User: How can a binder cover a patch where greasy methionines lie among glutamines and a charged arginine, burying the former while still giving the polar groups partners? The target is PTS sugar transporter subunit IIB from Photobacterium.

Target sequence: MKKILLCCSAGMSTSMLVKKMQQTAERQGITCLIEAHAVTNFNELIQEFDVCLLGPQVRFQQEELQKIADSYNKTVAPIPPQMYGMMKGDETLALALSLLPATA

Starting minibinder, 83 residues: SAARAVARLKKINKRFLEAFDAFDKNPSDERLQRLIDIYKEFKSLLDRAIARGLLTDEQKEYFEFGGDLHAALVRQAIAAIRQ

Advisor: The structures and binding outcomes here are all computed, not measured. Binder helix 1 lies against the target's Arg59 and its stretch from Pro81 to Met86. Helix 3 meets the target's Met12, Met16, Tyr84 and Met87, and reaches the segment from Pro56 to Arg59. Each mutant is compared with the parent sequence, meaning the best design so far.

User: Binder Glu18, on helix 1, only grazes target Gln82. What does Glu18Asp do?

Advisor: Computed binding goes up, and Asp18 joins the parent sequence. It hydrogen-bonds to target Gln82, as the backbone of binder Leu17 now does too. The shorter side chain probably places its carboxylate better against the amide.

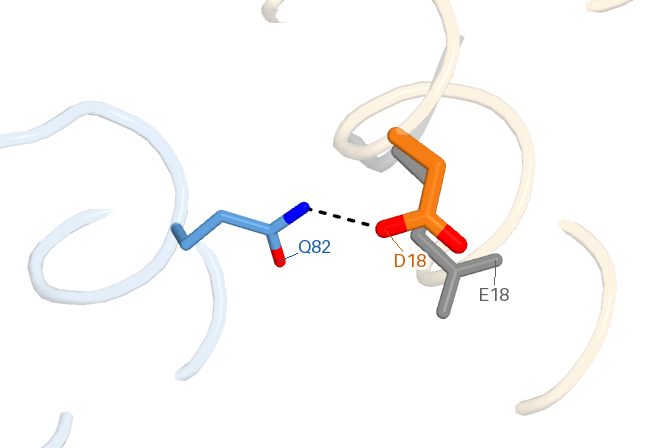
Glu18Asp beside target Gln82, with the old side chain gray, the new one orange and the target blue. In every panel, a dashed line is a polar contact in that particular model; only those that persist from model to model count as bonds in the text.

User: What about Leu73Phe on helix 3, where the leucine brushes target Pro56?

Advisor: Predicted affinity decreases sharply. No reliable bound arrangement emerges, perhaps because the ring is too bulky to sit beside this target loop.

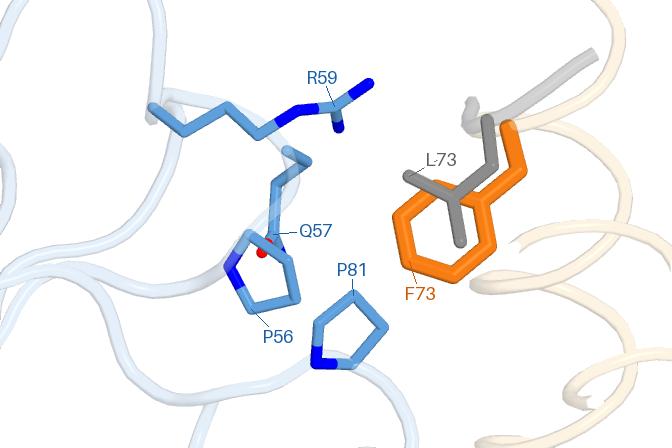
Leu73Phe with target Pro56, Gln57, Arg59 and Pro81.

User: And Asn13Thr + Phe20Trp + Asp68Asn? In the parent sequence, Asn13 skims target Gly85 and Met86, Phe20 rests against target Arg59 and Pro81, and Asp68 just reaches target Met12.

Advisor: This is a large predicted loss, with no convincing complex. Tryptophan may overfill the space at position 20, but the three effects cannot be separated.

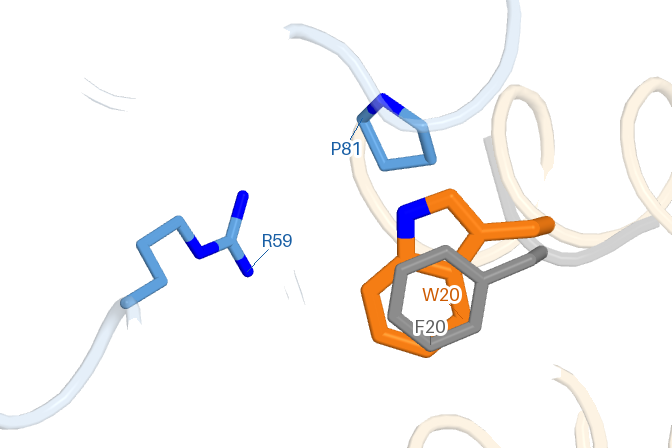
Phe20Trp with target Arg59 and Pro81.

User: Asn13Asp + Glu61Gln + Ala72Tyr changes the same asparagine, plus a glutamate lying against target Met16 and an alanine grazing target Gln57. How does it fare?

Advisor: Computed binding goes down steeply, and the binder's placement becomes uncertain. Crowding by tyrosine or either change in charge could be responsible.

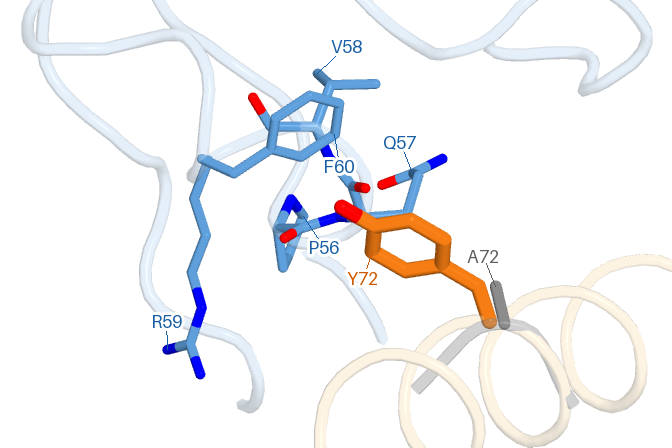
Ala72Tyr overlaid on the parent's pose, with target Pro56 through Phe60.

User: Binder Leu17 contacts target Gln82, Gly85 and Met86, Asp24 forms a salt bridge with target Arg59, and Phe65 covers target Met12, Tyr84 and Met87. What happens with Leu17Phe + Asp24Asn + Phe65Val?

Advisor: The combination is predicted to impair binding severely. Phe17 adds target Pro81, but Asn24 has no lasting partner and Val65 keeps only target Met87. Binder Tyr62 gains a hold on target Met86, while Asp18 loses its bond to target Gln82, and Phe20 and Gln76 let go of target Arg59. Lost charge pairing and reduced burial may both contribute.

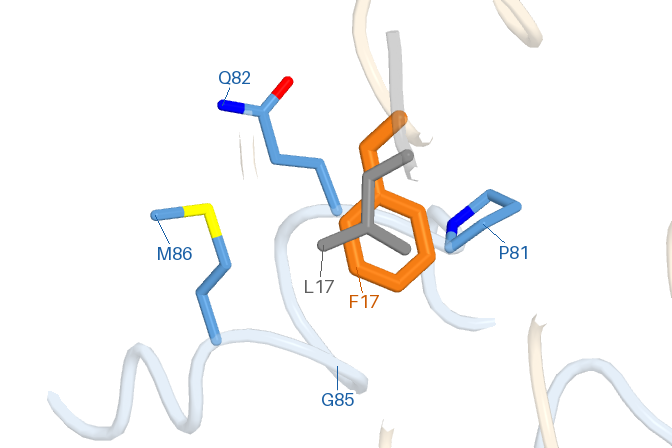
Leu17Phe with target Pro81, Gln82, Gly85 and Met86.

User: Binder Lys14 makes glancing contact with target Met86. What about Lys14Thr?

Advisor: Predicted affinity decreases. Threonine makes the same faint contact, so the interface offers no explanation. Its branched side chain may suit the helix less well.

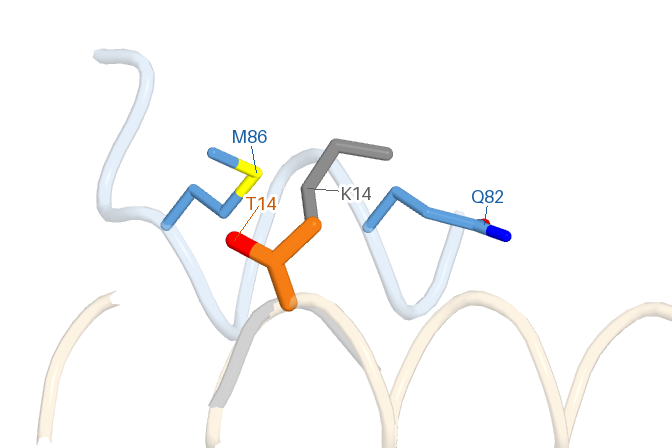
Lys14Thr with target Gln82 and Met86.

User: What does Asn13Glu do, where the asparagine skims target Gly85 and Met86?

Advisor: It brings a large predicted loss and leaves no dependable pose. Asparagine can donate a hydrogen bond, and in the starting design it bonds to the target's Gly85 backbone. A longer, charged side chain with no donor may fit poorly there.

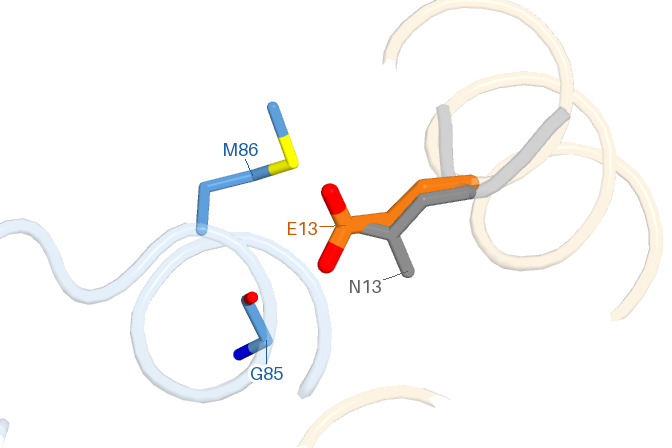
Asn13Glu with target Gly85 and Met86.

User: And Leu17Ala, at the leucine lying across target Gln82, Gly85 and Met86?

Advisor: Computed binding goes far down, with no well-defined complex. Glycine has no side chain, so leucine probably fills a hollow over target Gly85 that alanine would leave open.

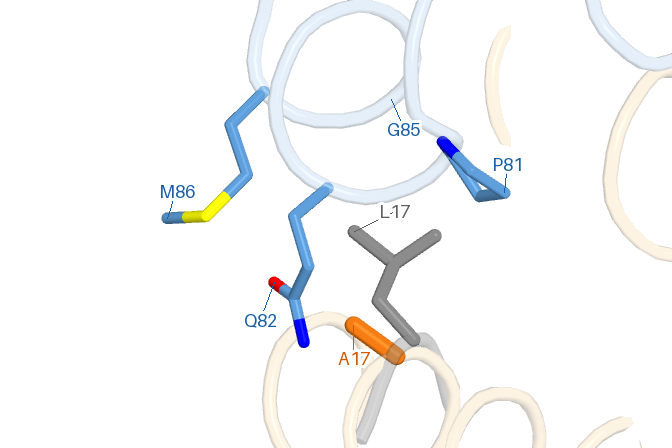
Leu17Ala overlaid on the parent's pose, with target Pro81, Gln82, Gly85 and Met86.

User: How does Leu17Trp fare on that same patch?

Advisor: Predicted affinity decreases greatly. Tryptophan keeps leucine's neighbours and adds target Pro81, but the hydrogen bonds to target Gln82 from its own backbone and from binder Asp18 disappear. Fit seems to matter more here than added surface.

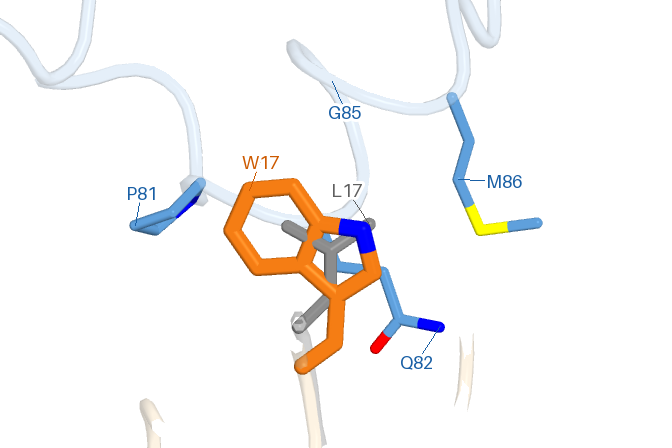
Leu17Trp with target Pro81, Gln82, Gly85 and Met86.

User: Binder Asp18 hydrogen-bonds to target Gln82. What follows from Asp18Leu?

Advisor: The mutation is predicted to impair binding. Leucine only brushes that glutamine, and the bond from binder Leu17's backbone also goes. Aspartate may hold the target's amide in position for both bonds.

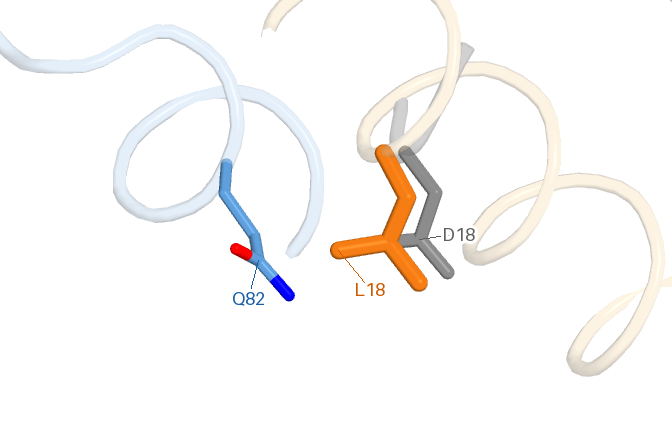
Asp18Leu with target Gln82.

User: What about Asp24Leu, at the salt bridge to target Arg59?

Advisor: Computed binding goes down. Leucine hardly reaches target Arg59 and Pro81, and binder Phe20 and Gln76 lose their contacts with the arginine. The same two vanish in the mutant containing Asp24Asn, suggesting that the negative charge holds this flexible side chain where others can use it.

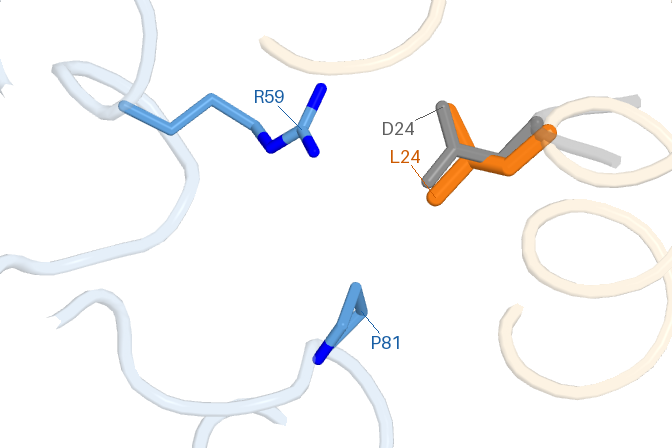
Asp24Leu with target Arg59 and Pro81.

User: Binder Gly66, in helix 3, has no persistent contact with the target. What does Gly66Ala do?

Advisor: It gives a predicted gain and is carried forward with Asp18. Alanine has no regular target partner either, but binder Tyr62 now hydrogen-bonds to the target's Gly85 backbone, and binder Ala72 settles against target Gln57. Alanine favors helices more than glycine does, so it may steady this face.

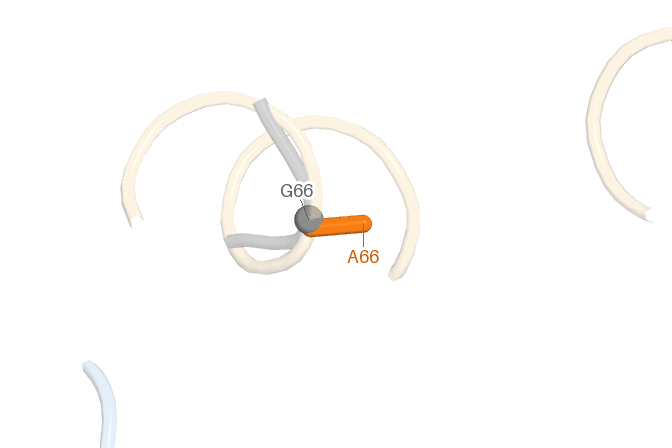
Gly66Ala, with no target residue near enough to be drawn.

User: And Phe20Asp + Asp24Thr + Leu73Pro? Phe20 leans on target Arg59 and Pro81, Asp24 pairs with that arginine, and Leu73 brushes target Pro56.

Advisor: The predicted loss is large, and the binder finds no reliable placement. Removing the ring, removing the original salt bridge and putting proline in a helix are all plausible causes.

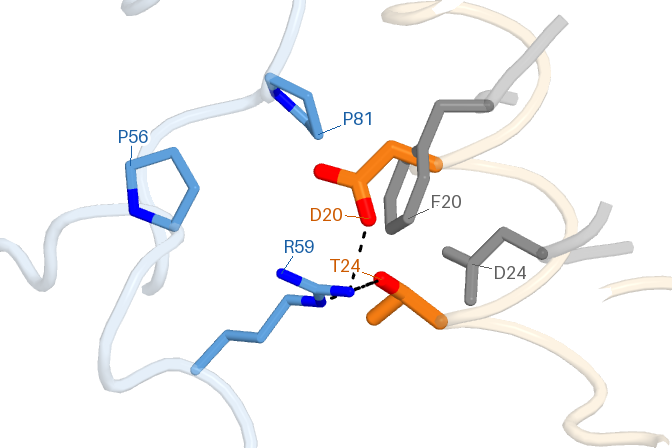
Phe20Asp + Asp24Thr with target Pro56, Arg59 and Pro81.

User: Binder Tyr62 touches target Met16 and Met87 and bonds to the Gly85 backbone, Ala72 meets target Gln57, and Ala80 has no lasting target contact. What about Tyr62Phe + Ala72Ser + Ala80Val?

Advisor: Predicted affinity increases, and all three mutations enter the parent sequence. Phe62 keeps both methionines without the hydrogen bond, while Ser72 only grazes target Gln57. Binder Val80 and Gln76 now rest against target Phe60. Covering that ring may supply the benefit, though no mutant isolates it.

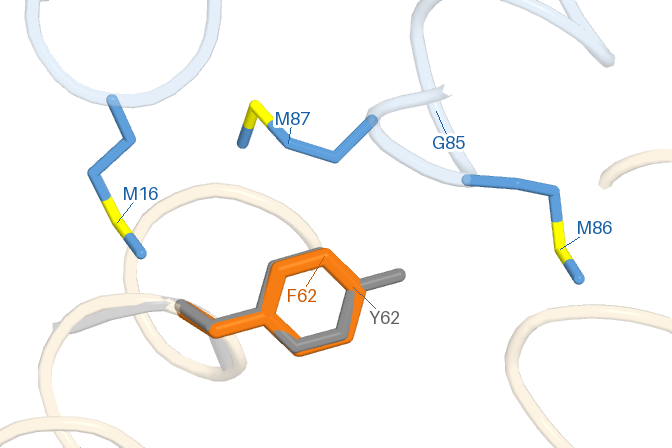
Tyr62Phe with target Met16, Gly85, Met86 and Met87.

User: What happens with Leu17Met + Asp18Leu + Phe62Met? Leu17 spans target Gln82, Gly85 and Met86, Asp18 bonds to that glutamine, and Phe62 contacts target Met16 and Met87.

Advisor: Computed binding goes down sharply. Met17 trades target Met86 for Pro81, Leu18 lies against target Gln82, and Met62 keeps only target Met87. Both hydrogen bonds to the glutamine are gone, which probably compounds the poorer coverage of the target's methionines.

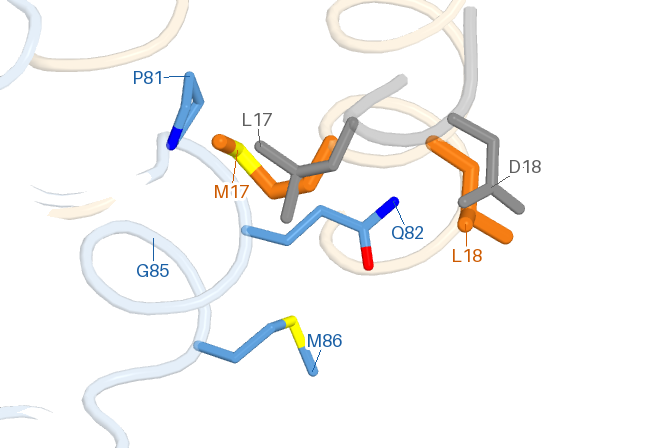
Leu17Met + Asp18Leu with target Pro81, Gln82, Gly85 and Met86.

User: Binder Lys11, on helix 1, makes no sustained target contact. What does Lys11Arg do?

Advisor: Predicted affinity is essentially unchanged, so the parent sequence keeps lysine. Binder Asp21 picks up a contact with target Gln82, but Arg11 finds no steady partner. Keeping the same charge away from the interface probably changes little.

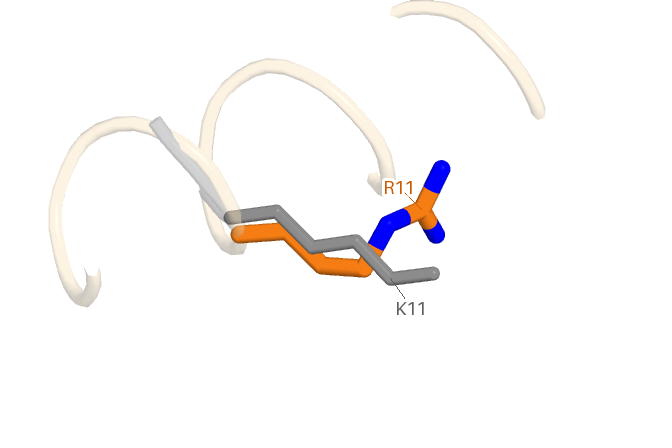
Lys11Arg, with no target residue close enough to show.

User: Which design comes out best overall?

Advisor: It is Glu18Asp + Tyr62Phe + Gly66Ala + Ala72Ser + Ala80Val, a large predicted gain over the start, with a confidently modelled interface.

Its sequence: SAARAVARLKKINKRFLDAFDAFDKNPSDERLQRLIDIYKEFKSLLDRAIARGLLTDEQKEFFEFAGDLHASLVRQAIAVIRQ

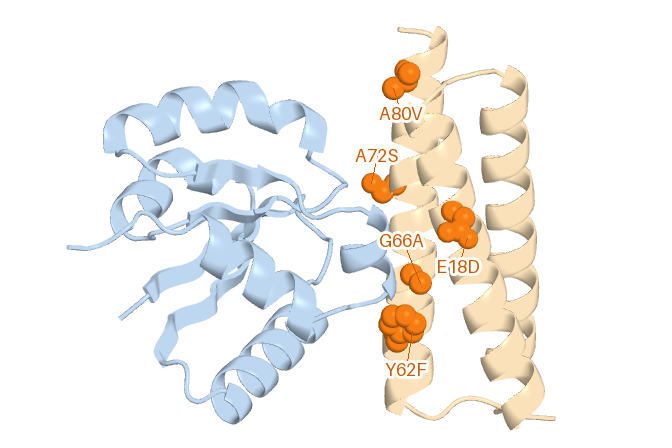
The whole final complex, with the target pale blue, the binder pale orange and the side chains that differ from the start as orange spheres.

User: What does this target want from a binder?

Advisor: On helix 1, the predictions favor leucine at 17 over target Gly85 and Met86, asparagine at 13 for the Gly85 backbone, and phenylalanine at 20 against target Arg59 and Pro81. Short acids at 18 and 24 serve target Gln82 and Arg59.

On helix 3, they favor a design with aromatic rings at 62 and 65 over target Met16, Tyr84 and Met87, backed by alanine at 66. Aliphatic side chains at 69, 73 and 80 meet target Tyr84, Pro56 and Phe60, while Gln76 hydrogen-bonds to target Arg59 and the Pro56 and Gln57 backbone. Several of these positions are never varied alone.

The predictions argue against shrinking or enlarging Leu17, replacing either acid with leucine, or introducing glutamate at 13, threonine at 14 or phenylalanine at 73.